# Side-chain changes in a minibinder against a Microbacterium conjugal transfer protein

The target is a conjugal transfer protein from Microbacterium, or possibly one domain of it.

Target sequence: MIRAEDVAATLERGRRNAEVRMTETVEVGTFKDDVDSDGAPIRVPVVTRYSGIGRIKYESLTLTDTDKSAQVVAVQRPLLSIPVTSPRLHDGDEVKVTASASDGLLVDRTYSVEGAPQAGQTTSHRYPLKELS

Starting binder sequence: SEYEEDEREFERFFEEVARRIRRRGVRRRRDVLRVMKEVKDEGGLDMDEDDADFLIEYVKHEFKKEGEEDEELEVEDLIRRLERFMERLIEALR

The two are predicted to dock like this:
């Protein structure tokens, strides 16, 4: 006879399932240019707002050019998902992918957080991204 | 609450499920779950797949507590049960 606890338990399972899909490791915050011991350019963290698991997912957006034609254009937009226990990210925060179990081509890519999340915050915190590199 | 927009998404999802089960005359718990998966897979409600998976698992667990997945119920009884599940969920999120 535990009805409120049943919802909470199911929600925790949903959040854990979302975390299973977070196959990237990301560093989020502000960075600055620096050099390593060999003089090669690197980006070093200044403020780290979040460091941990995440998911980089490209979602398709369908855009219709209404100016001259009824042409349909598909656009891929990156979206970051991180655990609900994570700190809130800020517009303009930089995101660096440091590892990926699902796609090694994501490693060393960088993004910026674009705006604030509007919906889809129940199982993970989700942020639209703009690709920087 | 911090989930206010998600609550609206959930309401739209359950409303679409109810519409389909009423139209098709769905009378079994497992067929309700099949309809929920169809709504998720079609993607017309612009809901994140992980949130949709959570809703499906939530209803699945509630149904398991009620009875057999193959039990035939009245269509409107199934809809009322889904509405109560949604109401409990929204209350728990607040």
């Amino acid at each position: 006879m535990i009805r409120a606890e049943d919802v909470a338990a199911t929600l925790e399972r949903g959040r854990r399932n979302a975390e299973v899909r977070m196959t990237e490791t990301v560093e989020v915050g502000t960075f600055k240019d620096d050099v390593d011991s060999d003089g090669a350019p690197i980006r070093v963290p200044v403020v780290t707002r979040y460091s941990g698991i995440g998911r980089i997912k490209y979602e398709s957006l369908t855009l219709t050019d209404t100016d001259k034609s009824a042409q349909v254009v598909a656009v891929q937009r990156p979206l970051l998902s991180i655990p609900v226990t994570s700190p809130r990210l800020h517009d303009g925060d930089e995101v660096k992918v440091t590892a990926s179990a699902s796609d090694g081509l994501l490693v060393d890519r960088t993004y910026s957080v674009e705006g604030a999340p509007q919906a889809g915050q129940t199982t993970s915190h989700r942020y639209p991204l703009k690709e920087l590199s | 609450s911090e989930y206010e927009e998600d609550e609206r998404e959930f309401e739209r999802f359950f409303e679409e499920v109810a519409r389909r089960i009423r139209r098709r005359g769905v009378r079994r718990r497992r067929d309700v779950l099949r309809v929920m998966k169809e709504v998720k897979d079609e993607g017309g409600l612009d809901m994140d797949e992980d949130d949709a998976d959570f809703l499906i698992e939530y209803v699945k667990h509630e149904f398991k507590k009620e009875g057999e997945e193959d039990e035939e119920l009245e269509v409107e009884d199934l809809i009322r049960r889904l509405e109560r599940f949604m109401e409990r969920l929204i209350e728990a999120l607040r």

All structures and effects on binding described here are computed by a model, and none is measured.

1. The first variant is E9T/E49Q/D51H. In the starting binder, which serves as the working design, Glu9 lies against target Ala119, Glu49 forms salt bridges with target Arg21 and Arg55, and Asp51 hydrogen-bonds to target Thr123 and pairs with target Arg126. By the model, the variant is less likely to bind. Thr9 has no lasting contact, Gln49 only grazes target Lys57, and His51 moves to target Gly120 and Thr122. Removing acids from a basic surface probably costs attraction, though no single edit can be blamed.

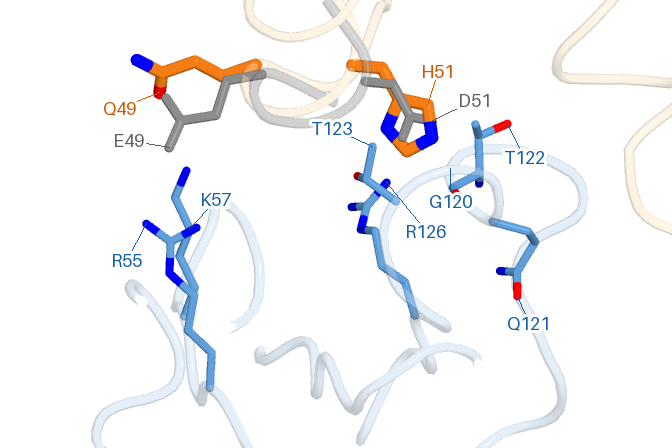
The D51H and E49Q edits near target Arg55, Lys57, Thr123 and Arg126, with old side chains in gray, new ones in orange and target residues in blue. Throughout, dashed lines are the polar contacts of just the one model drawn; the discussion ignores those that don't recur across predictions.

2. D50F replaces an aspartate in the binder's third helix that rests against target Ala18 and forms salt bridges with Arg21 and Arg55. The model finds binding less likely. The ring lies against the same residues but cannot pair with their charges, and binder Asp51 loses its bridge to target Arg126. In this setting, the new packing apparently does not repay the lost charge pairs.

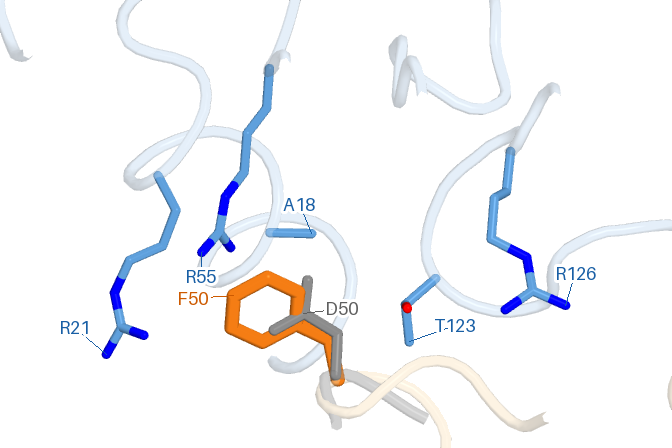
D50F with target Ala18, Arg21 and Arg55.

3. M86F alters a residue of the binder's fourth helix that has no consistent contact with the target. The predicted likelihood of binding is about the same, and the edit is not kept. Phe86 does not reach the target either, which probably explains the indifference.

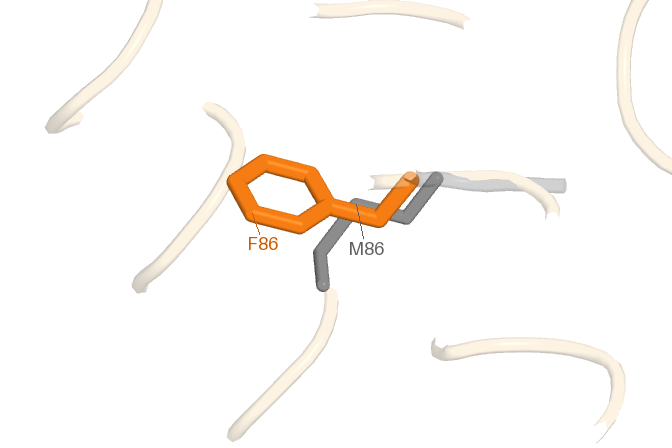
M86F, with no target residue near enough to be drawn.

4. In E9L/D48R/E57Y, the binder gives up Glu9, which touches target Ala119, the loop residue Asp48, which pairs with target Arg126, and Glu57, which has no stable partner. This variant is less likely to bind, according to the model. Leu9 hardly reaches Ala119, while Tyr57 meets target Thr10 and hydrogen-bonds to Arg13. Arg48 finds a salt bridge with target Glu59 but sits close to the positive Arg126. That repulsion may contribute, and the new contacts evidently do not offset the losses.

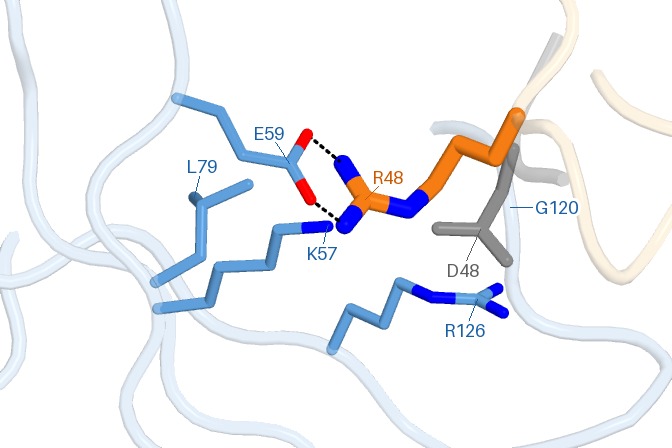
D48R among target Lys57, Glu59 and Arg126.

5. E49D shortens the binder acid that pairs with target Arg21 and Arg55. The model sees binding as about equally likely, and the working design stays as it is. Asp49 holds no regular contact here, so the salt bridges of Glu49 seem dispensable while the neighbouring acids remain.

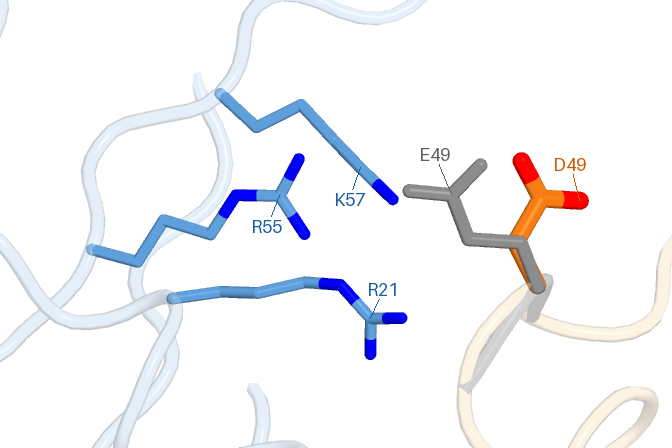
E49D beside target Arg21, Arg55 and Lys57.

6. D48T/D51K/L89V changes the binder aspartates that pair with target Arg126, including Asp51 with its hydrogen bonds to Thr123, and a leucine that just brushes target Val7. Binding becomes far less likely in the model, which cannot place the binder with confidence. New contacts therefore cannot be read, but a lysine where acids once met Arg126 is a plausible source of repulsion.

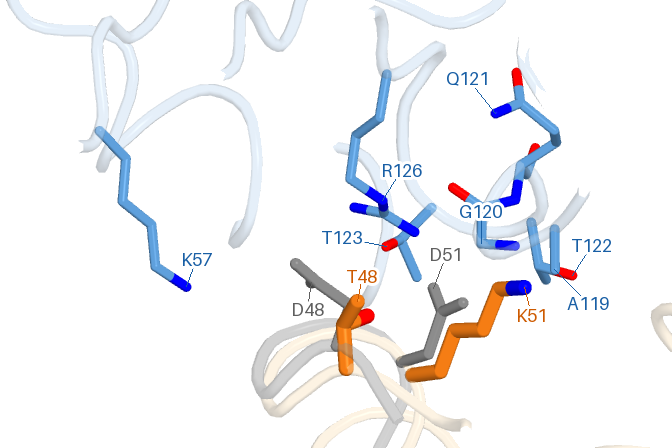
D51K and D48T, overlaid on the earlier design's pose, near target Thr123 and Arg126.

7. The next variant is F10H/D50L/L89P. Binder Phe10 rests on target Thr122, Asp50 pairs with target Arg21 and Arg55, and Leu89 lies at the edge of target Val7. The model rates it far less likely to bind and gives no reliable arrangement of the complex. Proline may disrupt the binder's fourth helix, and leucine cannot form salt bridges, but these effects cannot be separated from that of His10.

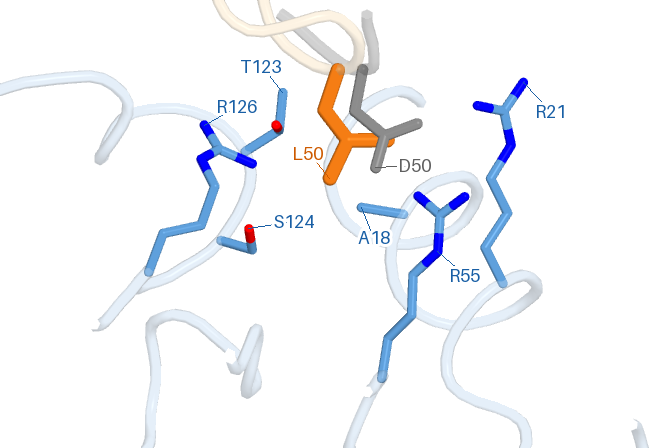
D50L, superimposed on the earlier design's pose, with target Ala18, Arg21 and Arg55.

8. E2R/F10Y/D51S edits binder Glu2, which pairs with the target's Arg88, along with Phe10 on target Thr122 and Asp51 at target Thr123 and Arg126. The result is less likely to bind, by the model. Tyr10 gains a hydrogen bond to Thr122, but Arg2 has no settled partner and Ser51 only skims target Gly120 and Thr123. Serine is probably too short to reproduce the aspartate's hydrogen bonds, although the other edits may share the cost.

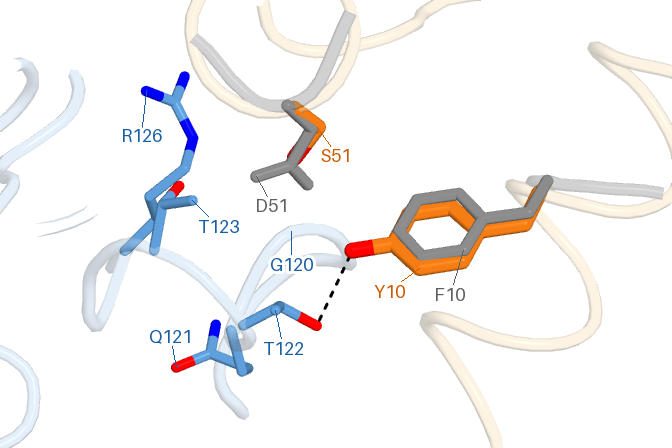
D51S and F10Y along the target stretch from Gly120 to Thr123, with Arg126.

9. E9F puts an aromatic ring in place of the first-helix glutamate that touches target Ala119. The predicted chance of binding falls. Phe9 still touches Ala119, while the binder loses the bridge from Glu49 to target Arg55 and the contact of Tyr58 with target Thr10. The local packing does not explain the decline; the missing negative charge may matter.

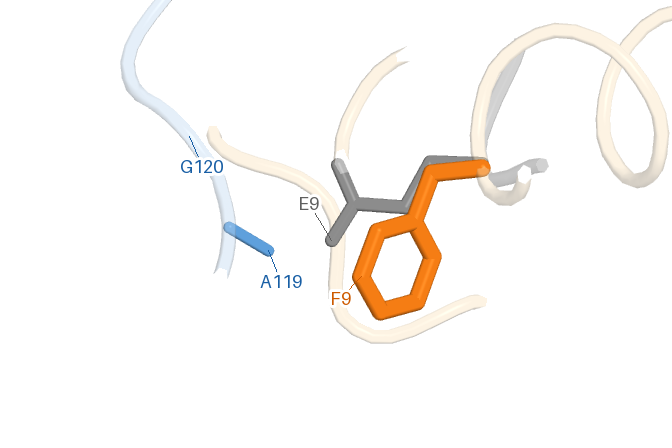
E9F next to target Ala119 and Gly120.

10. E5Q/E49R/D51R replaces binder Glu5, which lies against target Gln118 and Ala119, and the acids Glu49 and Asp51, which pair with target Arg21, Arg55 and Arg126. By the model, this variant is far less likely to bind, and its position on the target is uncertain. Arginines set opposite arginines would be expected to turn attraction into repulsion.

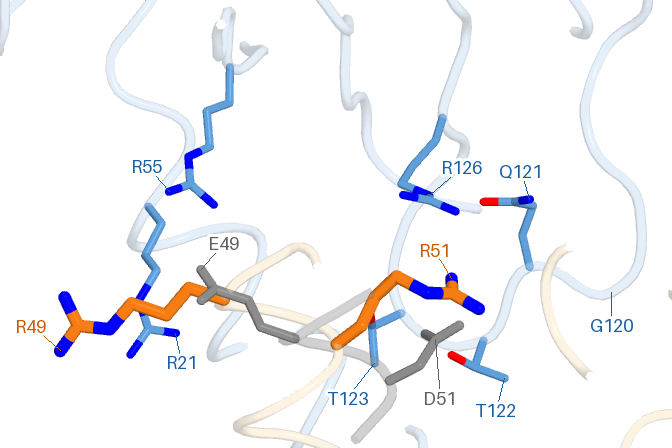
D51R and E49R with target Arg21, Arg55, Thr123 and Arg126.

11. In Y3E/E49S/D50Q, the binder loses Tyr3, which hydrogen-bonds to target Arg15 and lies against Gln121 and Thr122, and the adjacent acids facing target Arg21 and Arg55. The model judges binding far less likely and finds no trustworthy fit. Neutralizing positions 49 and 50 together may leave those arginines poorly compensated, and the loss of the tyrosine ring could add to the damage.

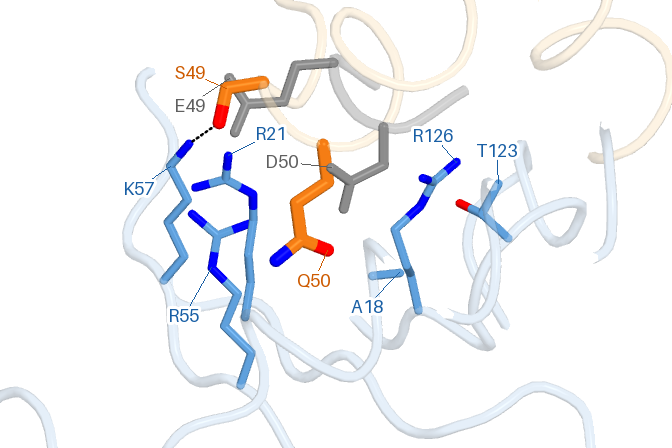
D50Q and E49S near target Ala18, Arg21, Arg55 and Lys57.

12. E49R/D50Y/F54Q changes the same binder acids at target Arg21 and Arg55, together with Phe54, which sits among target Thr10, Leu11, Thr122 and Thr123. Its modelled likelihood of binding is far lower, with no dependable placement. Arg49 probably meets like charges, and a polar glutamine is unlikely to replace a ring spanning the target's helix and loop.

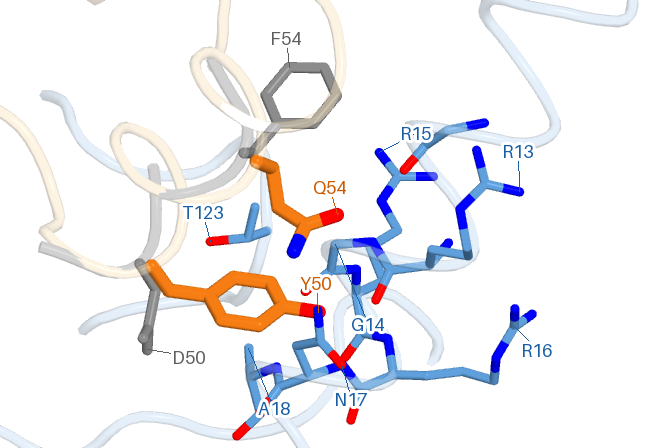
D50Y and F54Q, laid over the earlier design's pose, near target Thr10, Ala18 and Thr123.

13. E49D/D50F/A92Y combines edits at the binder acids facing target Arg21 and Arg55 with one at Ala92, a fourth-helix residue touching target Val7. The variant is more likely to bind, by the model, and becomes the working design. Asp49 now pairs with target Arg21, Arg55 and Lys57. Phe50 lies against target Ala18, Arg21, Arg55, Ser81 and Ser124, and Tyr92 covers target Ala4, Val7 and Ala8. Binder Asp51 loses its bridge to target Arg126. Since E49D alone is neutral and D50F alone is unfavorable, the gain may come from Tyr92, from Asp49 supplying the charge that position 50 gives up, or from both.

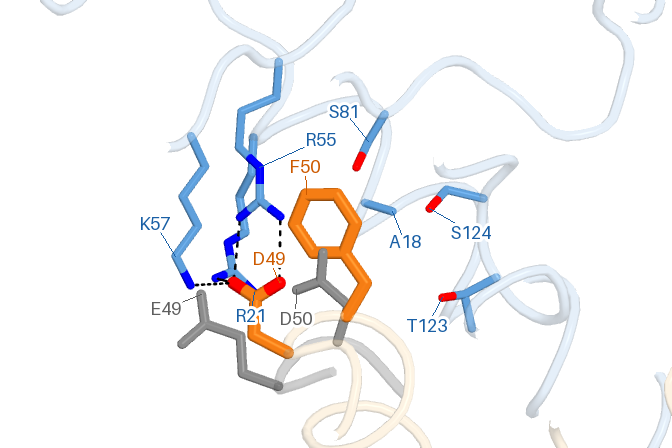
D50F and E49D with target Ala18, Arg21, Arg55, Lys57 and Ser81.

14. The variant D6A/E9Q/E62N is built on this working design. Binder Asp6 hydrogen-bonds to the backbone of target Gly120, Gln121 and Thr122, Glu9 touches target Ala119, and Glu62 touches target Ile2. The model makes it less likely to bind. Asn62 keeps its contact, but Ala6 scarcely meets Thr122, Gln9 scarcely meets target Arg126, and binder Tyr3 loses its hydrogen bond to target Arg15. Alanine's side chain cannot accept hydrogen bonds from the loop, which is a likely cause, though it is not tested alone.

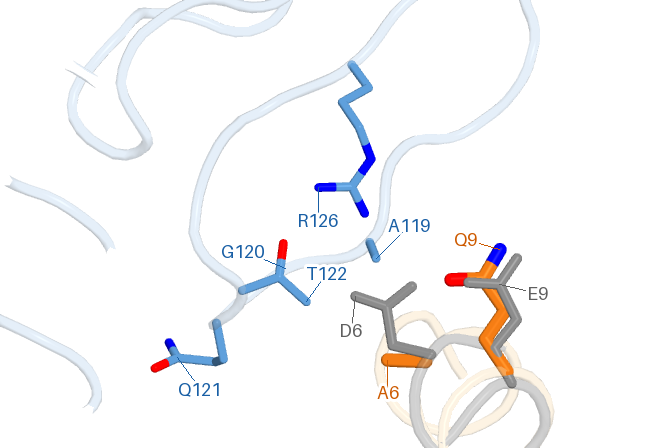
D6A and E9Q beside target Ala119, Gly120, Gln121, Thr122 and Arg126.

15. R88A trims the binder's own Arg88, which lies against target Ile2 from the fourth helix. Binding is more likely, the model predicts, and the edit joins the working design. Ala88 still touches Ile2, and binder Phe50 loses its contact with target Ser124, so the contacts offer no clear explanation. A small nonpolar residue may simply suit the isoleucine better than a long charged one.

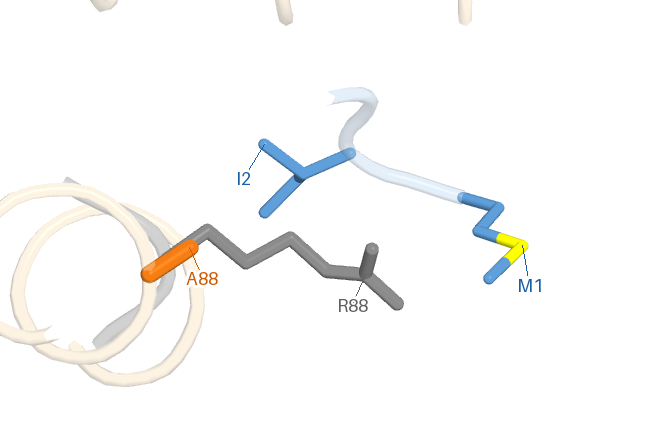
R88A near target Met1 and Ile2.

16. E5I substitutes a branched hydrocarbon for the first-helix glutamate that touches target Ala119. The variant is about as likely to bind as the working design, by the model, and is not adopted. Ile5 has no persistent contact, suggesting that the glutamate contributes little.

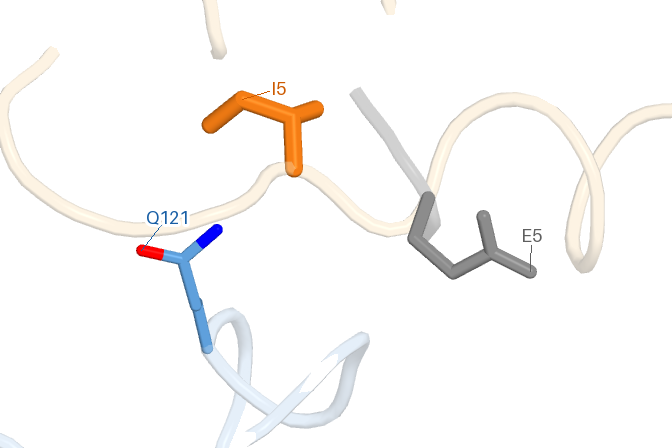
E5I near target Gln121, with the old binder laid onto the new pose.

The best design overall carries E49D/D50F/R88A/A92Y. By the model it is far more likely to bind than the starting binder, and its interface is predicted with confidence.

Final binder sequence: SEYEEDEREFERFFEEVARRIRRRGVRRRRDVLRVMKEVKDEGGLDMDDFDADFLIEYVKHEFKKEGEEDEELEVEDLIRRLERFMEALIEYLR

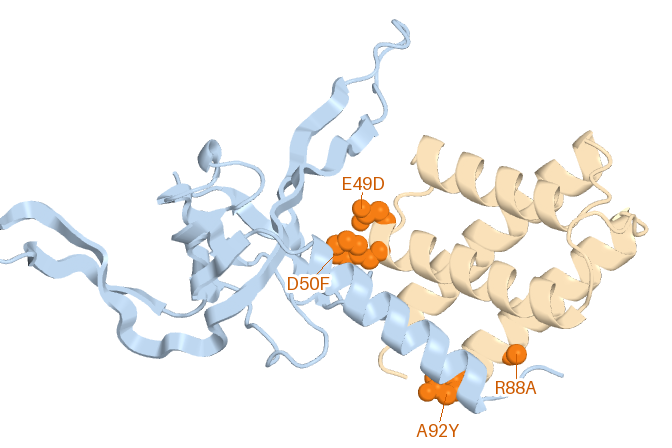
The final complex, with the target in pale blue, the binder in pale orange and the side chains that differ from the start as orange spheres.

The predictions favor a binder that offers acids to the target's basic residues and nonpolar side chains to its first helix. Binder Asp49 and Asp53 meet target Arg21, with Asp49 also reaching Arg55 and Lys57, while Asp48 and Glu9 pair with target Arg126. Binder Asp6 and Asp51 hydrogen-bond to the target loop from Gly120 to Thr123, and every variant that replaces either fares worse, though always alongside other edits.

Aromatic rings at binder positions 3, 10 and 54 rest against that loop, and Phe54 also reaches target Thr10 and Leu11. Phenylalanine at binder position 50 is favored only in the company of Asp49 and Tyr92, the latter covering target Ala4, Val7 and Ala8. Alanine is preferred to arginine at binder position 88, beside target Ile2, whereas positions 5 and 86 tolerate the substitutions tried. The predictions argue against positive charge at binder positions 48, 49 and 51, against removing the acids at 49 and 50 together or the one at 9, and tentatively against proline in the fourth helix.